Side-chain chemistry of a minibinder against a HicB-like antitoxin

The site posed a problem of mixed chemistry: a helix displaying aliphatic and aromatic side chains among charged ones lay beside a polar strand and a short loop with exposed backbone. Covering such a surface means burying nonpolar groups while replacing the hydrogen bonds that polar groups would otherwise make with water. The target was a HicB-like antitoxin of toxin-antitoxin system domain-containing protein. All structures and binding outcomes described here were computed, not measured.

Target sequence: MQFNIIIEKDEDGWFVASVPALPGCHTQAQGMDDLLERIHEAIELYIDVQGVPSSDMVRSFVGVQIIDVETS

Starting binder sequence: MSARELAEEVLEAIASGESAEVVAEILSKIEEYEDEYEDAFEFFKENEEEFEKALEGDPEMRRKFRILLDSGDPKFFIEAFRKLMERKAQ

A model of the two together, with the target as the first chain:
């Protein structure tokens, strides 16, 4: 089963990974290899405890777009 | 008794070498305090180093403990940690 993950950097330079289909499933690390291992284990544990997410939570990957929005 | 006091008991049980079955039983009691999950989770986060030291004899569990803390989800943390301890007790 495939899951999309989002990887971002926080203000301290740590990599943070989150899983859109699994709310609350995220982790952080200073290196990418460690991050990917941690998020993979977090996903497995999330599935083990919470079960497979509903099909409407799992989306096929198309791409990522950054959009500027005025927030005043 | 509060969920935070039960989380303190989890640390004491692990540090004193209690069985995984005993640890799982304490964790299951925390699950009865659903409105206090955040308080219990905060104890786990505040005492991460103490937990990791108590778990030094089980490196696999120590690694999973860190990953579960990073989730930031109190309910998920407590339920997953209990299930891991139940598996260890088998």
């Amino acid at each position: 089963m495939q899951f999309n993950i989002i990887i971002e950097k926080d203000e301290d330079g740590w990599f943070v990974a989150s899983v859109p289909a699994l709310p609350g499933c995220h982790t952080q690390a200073q290196g990418m290899d460690d991050l990917l291992e941690r998020i993979h284990e977090a996903i497995e544990l999330y599935i083990d405890v919470q079960g497979v997410p509903s099909s409407d939570m799992v989306r096929s990957f198309v791409g990522v777009q950054i959009i500027d929005v005025e927030t005043s | 008794m509060s969920a935070r006091e039960l989380a303190e008991e989890v640390l004491e049980a692990i540090a004193s070498g209690e069985s995984a079955e005993v640890v799982a039983e304490i964790l299951s009691k925390i699950e009865e305090y659903e409105d206090e999950y955040e308080d219990a989770f905060e104890f786990f986060k505040e005492n991460e180093e103490e937990f990791e030291k108590a778990l030094e004899g089980d490196p696999e569990m120590r690694r999973k403990f860190r990953i579960l803390l990073d989730s930031g989800d109190p309910k998920f943390f407590i339920e997953a940690f209990r299930k891991l301890m139940e598996r260890k007790a088998q």

The 90-residue binder engaged the site mainly through its fourth and fifth helices. On helix 4, K64, I67 and L68 lay against the target helix, while D70 bonded to target H26, T27 and R38. On helix 5, F76 covered target L45, Y46 and V49, and K83 and R87 reached target V49 and D48, respectively. Each round mutated the template, meaning the best design so far, and mutations were carried forward only when they improved on it.

In round 1, for the variant carrying L68F, D70K and R87I, binding to the target probably deteriorated. Binder L68 had rested on target L45, and D70 and R87 had formed salt bridges with target R38 and D48. The variant could not be placed reliably. A lysine facing target R38 would be repelled and an isoleucine cannot pair with an acid, but the individual costs were not separated.

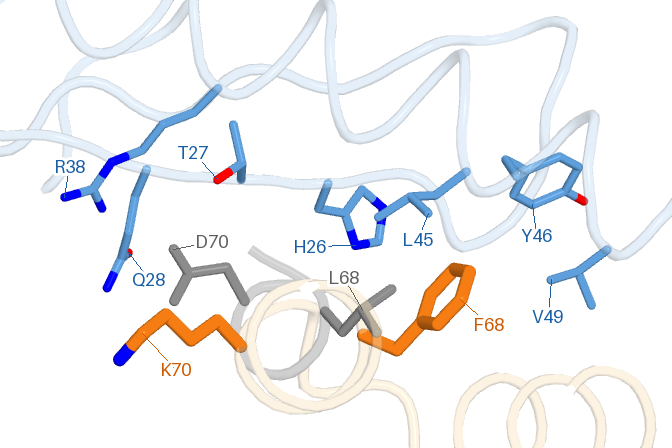
Binder mutations D70K and L68F near target H26, T27, R38 and L45, with old side chains in gray, new ones in orange and target residues in blue. Here and below, any dashes link polar atoms that lie close in one sampled model; the discussion ignores those that don't recur across predictions.

Round 2 tested G72A: a better binder by prediction, and the new template. The glycine, in the loop between helices 4 and 5, had made no lasting contact, and the alanine only grazed target G24 and H26. A hydrogen bond from binder S71 to target H26 and the packing of binder L84 against target L45 were lost. These contacts hardly explained the gain; alanine may have restricted a flexible loop.

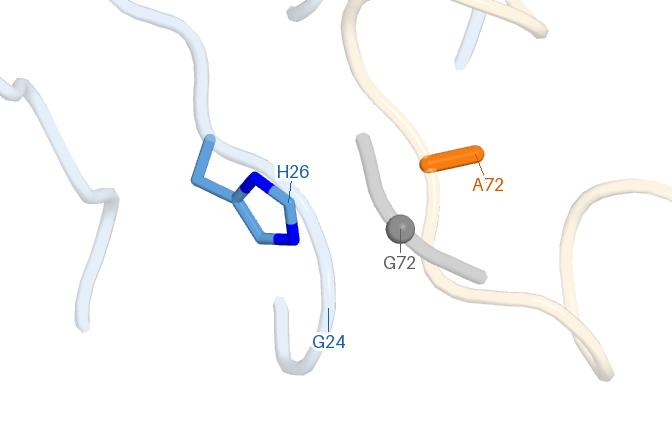
Binder mutation G72A beside target G24 and H26.

When I67E, D73W and R87Q were made in round 3, predicted binding went down sharply. In the template, I67 had lain across target E41, A42 and L45, D73 had skimmed the target's G24 and H26, and R87 had held target D48. No dependable binding mode remained. Burying a carboxylate next to target E41 was a plausible cause, as were the bulky tryptophan and the removal of arginine's charge.

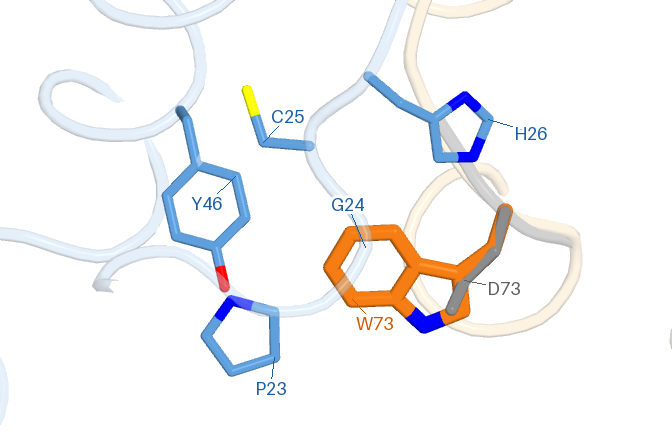
Binder mutation D73W near target G24, H26 and Y46, with the variant laid onto the template's pose.

In round 4 the binder was altered by R63T and L68E, and its modelled grip on the target was greatly loosened. R63 had only brushed target E41, whereas L68 had packed against target L45. The variant's position on the target was uncertain. The glutamate was the likelier culprit, since a charge pressed against leucine sheds water without gaining a partner.

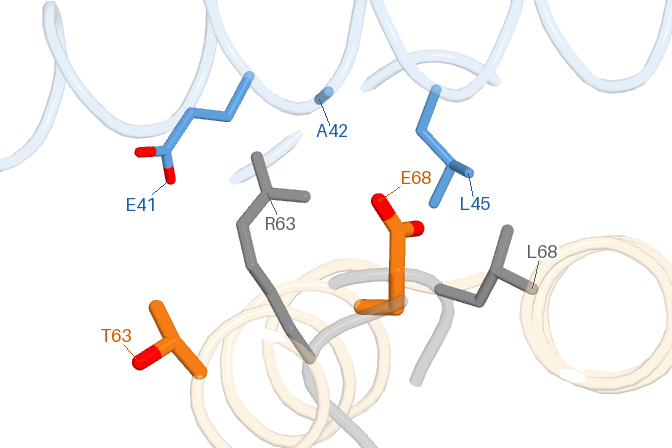
Binder mutations L68E and R63T with target E41, A42 and L45.

As a variant of the template, L68K with R87Q in round 5 was predicted to be a much weaker binder. It replaced both the leucine touching target L45 and the arginine paired with target D48, and gave no well-defined complex. Either sign of charge at binder position 68 had now accompanied a large loss, suggesting a preference for a nonpolar residue, although neither was tested alone.

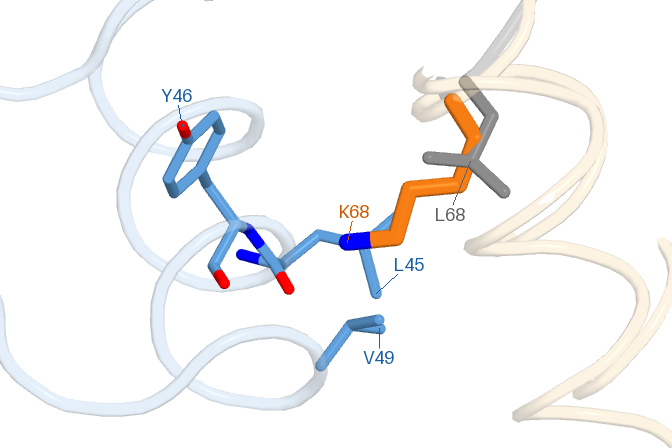
Binder mutation L68K near target L45, Y46 and V49, with the variant laid onto the template's pose.

For the S71Y variant of round 6, binding probably worsened. Binder S71 had made a main-chain hydrogen bond with the backbone of target H26, and the tyrosine variant found no convincing fit. Tyrosine offers the same backbone groups, so its side chain was presumably too large for a place where the two chains approached so closely.

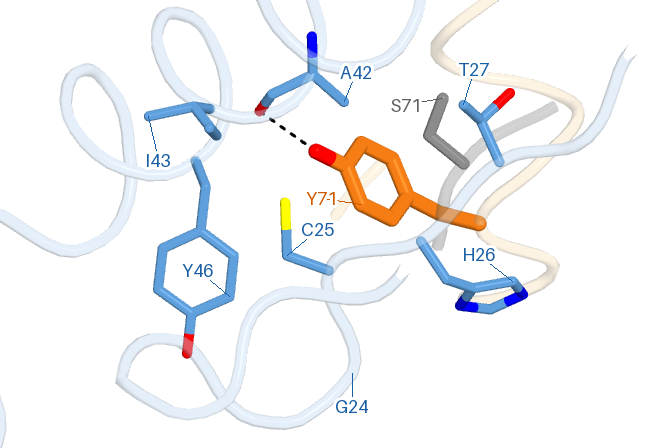
Binder mutation S71Y among target G24, H26, T27, A42 and Y46.

Round 7 combined F41M and F76Y in the binder: a far better binder by computation, which became the template. Binder position 41, on helix 3, had no persistent target contact before or after. Y76 packed against target Y46 and Q50 just as phenylalanine had, and binder R87 lost its packing against target D48. The contacts therefore left the gain unexplained. The hydroxyl may have suited these partly polar neighbours, or methionine may have adjusted the binder's own packing.

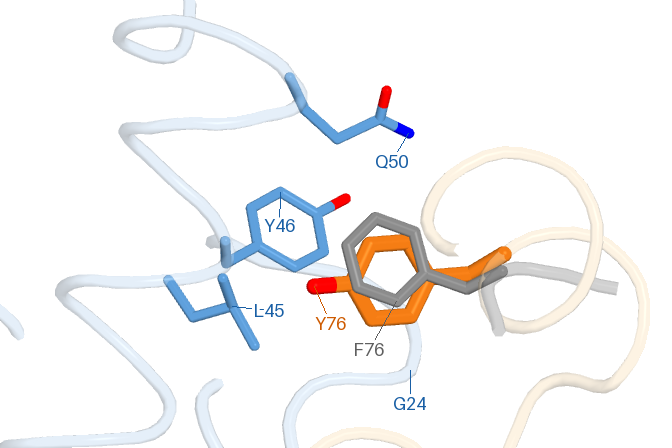
Binder mutation F76Y with target G24, L45, Y46 and Q50.

When Y76L was made in round 8, predicted binding fell steeply. Leucine still reached target Y46 and Q50 and also touched target G24, so merely occupying the spot was insufficient. A flat aromatic ring probably met target Y46 over a broader surface than a branched aliphatic chain could.

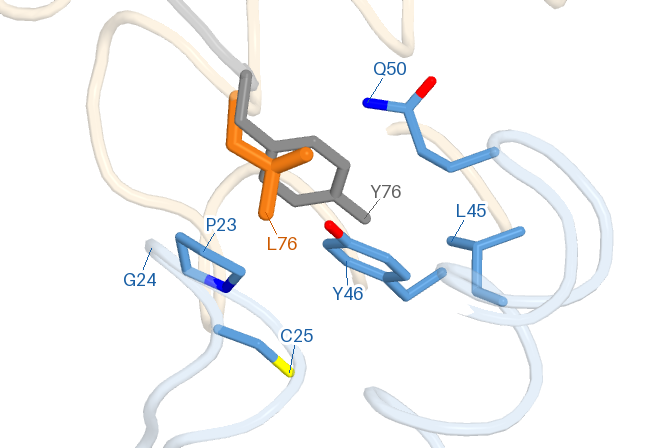
Binder mutation Y76L with target G24, Y46 and Q50.

Round 9 altered the binder by I67L and D70S, and its computed grip was loosened considerably. L67 kept contact with target E41 and L45 but not A42. S70 retained the backbone hydrogen bond to target H26 and still lay against T27, yet lost the hydrogen bond to T27 and the salt bridge with target R38. Binder R87 regained packing on target D48. The missing carboxylate was a reasonable explanation, though the altered shape at position 67 may have contributed.

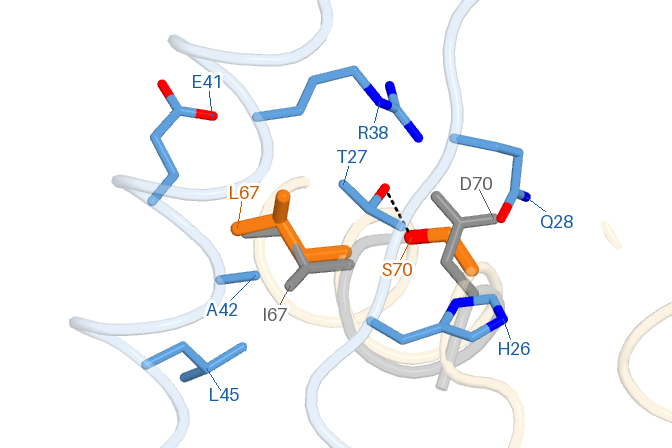
Binder mutations D70S and I67L with target H26, T27, R38, A42 and L45.

As a variant of the template, the binder bearing E48R, A72N and D73S in round 10 was predicted to bind more strongly, and all three mutations were kept. N72 packed on target H26 as alanine had, but lacked the backbone hydrogen bond that A72 had by then formed with target G24. Binder S71 now bonded to that glycine's backbone instead. Binder position 73 still only grazed target G24, and position 48, on helix 3, stayed out of the interface. A better-seated loop was plausible, but no single mutation could be credited.

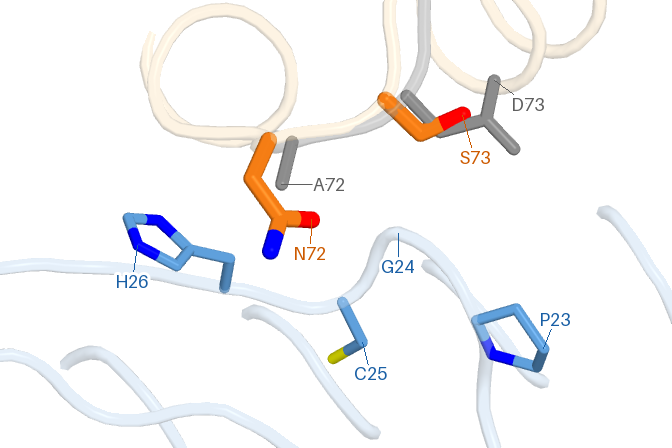
Binder mutations A72N and D73S beside target P23, G24, C25 and H26.

For the Y76K variant of round 11, binding probably deteriorated. The tyrosine had lain against target G24, Y46 and Q50, whereas lysine touched only target P23 and G24. Its flexible, charged chain had lost contact with the target helix, which again pointed to the value of a ring beside target Y46.

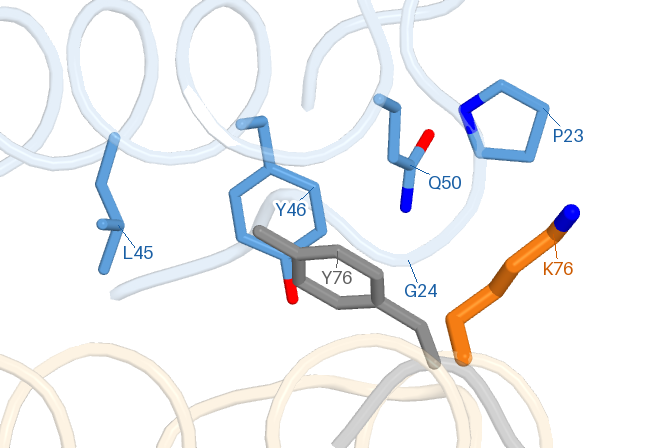
Binder mutation Y76K with target P23, G24, Y46 and Q50.

Round 12 paired Y76K with R87K: a far worse binder by prediction. Besides the tyrosine, this replaced the arginine that had bonded to both the backbone and the carboxylate of target D48, and no trustworthy arrangement of the complex emerged. The loss exceeded that of Y76K alone, suggesting that lysine was an incomplete substitute for arginine despite having the same charge.

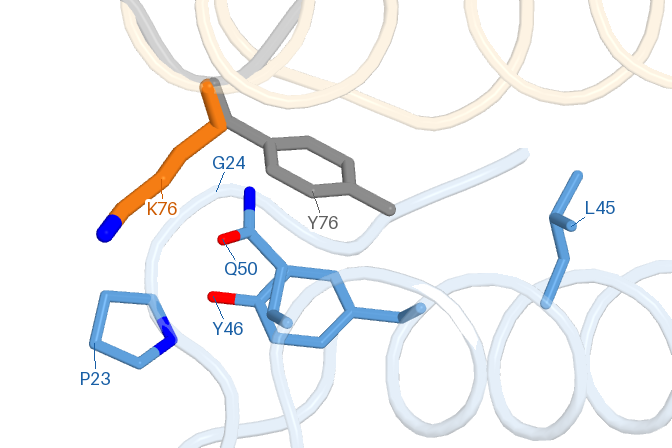
Binder mutation Y76K in the double mutant, near target G24, L45, Y46 and Q50.

When K83D and R87K were made in round 13, predicted binding went down. D83 still packed against target V49 but lost the lysine's hydrogen bond to target Q50. K87 kept the bond to the backbone of target D48 without the salt bridge. New packing of binder A80 on target V49 and binder L84 on target L45 did not compensate. Aspartate was probably too short, and lysine lacked the broad guanidinium group that can engage two partners at once.

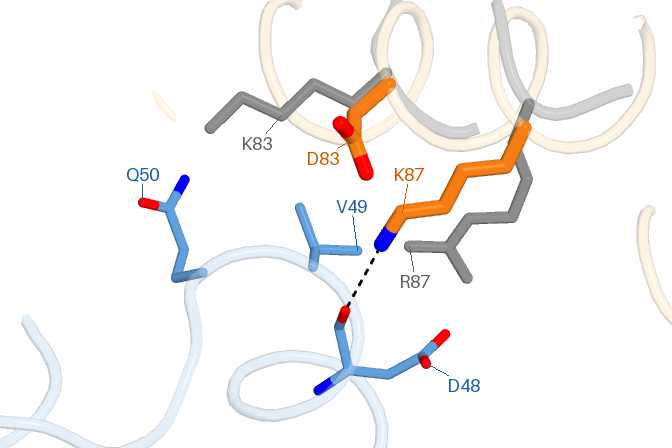
Binder mutations R87K and K83D with target D48, V49 and Q50.

In round 14 the binder was altered by I67Y and N72L, which greatly loosened its predicted grip. Y67 left target A42 and L45 to pack against and hydrogen-bond with target E41, while L72 moved from target H26 to C25 and Y46. Binder K64 gained a salt bridge with target D48, and the binder loop gained backbone bonds to target G24 and H26. However, binder D70 lost its hold on target H26 and T27, which may have outweighed those additions.

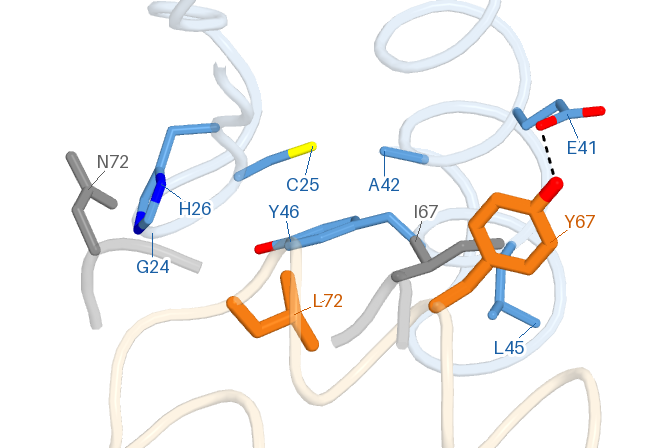
Binder mutations I67Y and N72L with target C25, H26, E41, A42, L45 and Y46.

As a variant of the template, S71H with Y76I in round 15 was computed to be a much weaker binder. Serine had bonded to the backbone of target G24; histidine instead bonded to target H26 and T27 and pressed against T27, R38 and A42. It apparently displaced binder D70, whose hydrogen bonds to that strand disappeared. I76 kept target G24 and Y46 but lost Q50. Despite contacts gained elsewhere, either crowding in the loop or loss of the tyrosine ring could have accounted for the result.

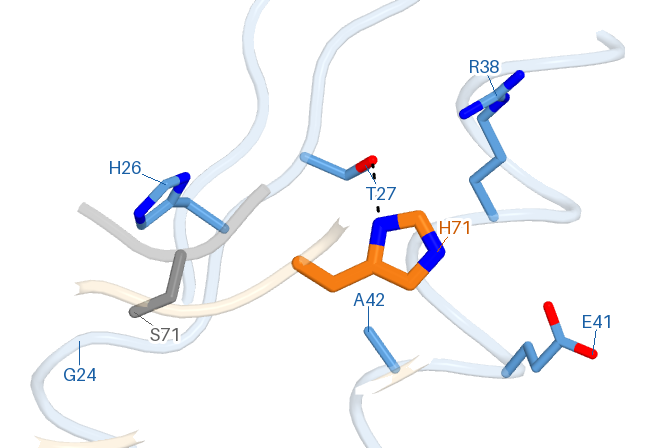
Binder mutation S71H among target G24, H26, T27, R38 and A42.

For the I67W and K83Y variant of round 16, binding probably deteriorated severely. Binder I67 had fitted against target A42 and L45, and K83 had lain along target V49 while bonding to Q50. The variant could not be positioned with confidence. The indole may have exceeded the available space, and a rigid tyrosine may have failed to reproduce lysine's contacts.

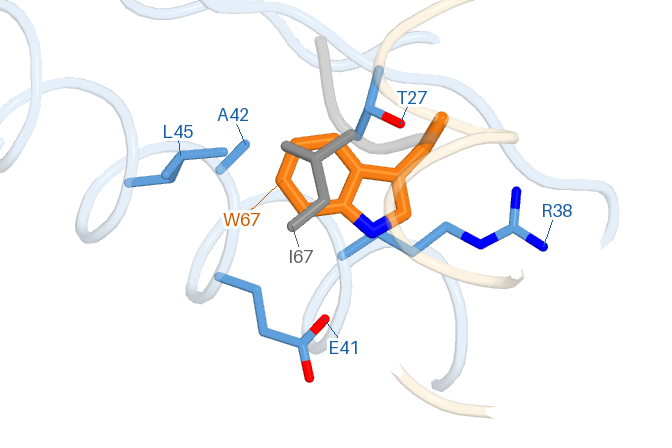
Binder mutation I67W near target T27, R38, E41, A42 and L45.

Round 17 tested E21A with N72A: a worse binder in the model. Binder position 21, on helix 2, made no sustained target contact in either form. N72 had packed on target H26, whereas alanine merely brushed target G24 and H26. Binder D70 traded its earlier contacts with target H26 and T27 for a backbone hydrogen bond to T27, while binder K64 and I67 picked up target D48 and E41, respectively. Asparagine may have helped align the binder with the strand, although an indirect effect of E21A was not excluded.

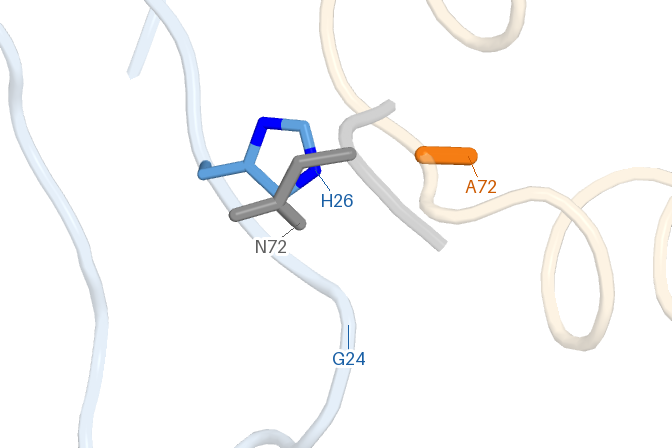
Binder mutation N72A beside target G24 and H26, with the old binder laid onto the new pose.

When I67F was made in round 18, predicted binding stayed about the same, and the template was retained. Phenylalanine kept target A42, gave up L45 and reached R38 and E41. Binder D70 lost its contacts with target H26 and T27 but gained a backbone hydrogen bond to Q28. Binder S71 bonded to target H26, and binder R63 paired with target E41. These exchanges apparently balanced, so position 67 could accommodate a nonpolar ring of moderate size.

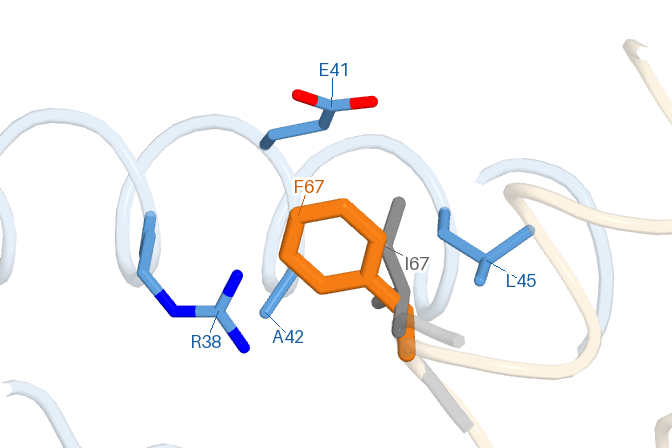
Binder mutation I67F with target R38, E41, A42 and L45.

The best design overall was that of round 10, which differed from the starting binder by F41M, E48R, G72N, D73S and F76Y. It was predicted to bind far better than the start, and its interface was modelled with confidence.

Final binder sequence: MSARELAEEVLEAIASGESAEVVAEILSKIEEYEDEYEDAMEFFKENREEFEKALEGDPEMRRKFRILLDSNSPKYFIEAFRKLMERKAQ

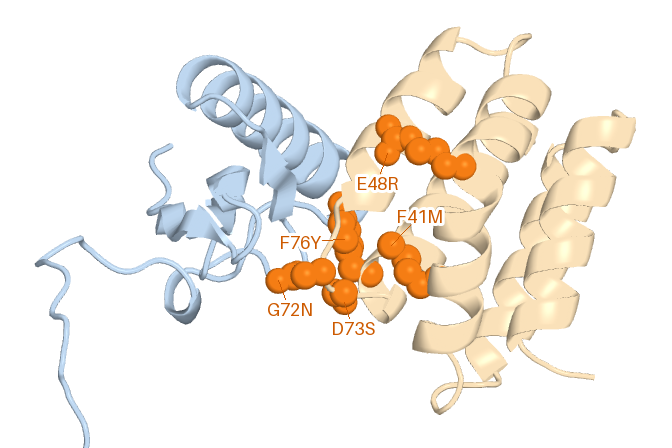
The whole final complex, with the target in pale blue, the binder in pale orange and the side chains that differ from the start as orange spheres.

Taken together, the predictions favored a nonpolar centre flanked by polar anchors. Binder positions 67 and 68 covered target A42 and L45, with isoleucine or phenylalanine suiting the first and leucine the second, supported by binder K64 on target L45 and binder L84 on target V49. Position 76, the best supported by single mutations, called for an aromatic ring against target Y46 and Q50, with tyrosine in the best design. On one flank, binder D70 joined target H26, T27 and R38, beside a loop with a small serine at 71 and asparagine at 72. On the other, the long basic side chains of binder K83 and R87 reached target Q50 and D48.

The predictions disfavored leucine or lysine at binder position 76 and bulky rings at 71. On the weaker evidence of combined mutations, they also argued against charge at 67 or 68, tyrosine or tryptophan at 67, and replacement of binder D70, K83 or R87, even where new contacts appeared elsewhere.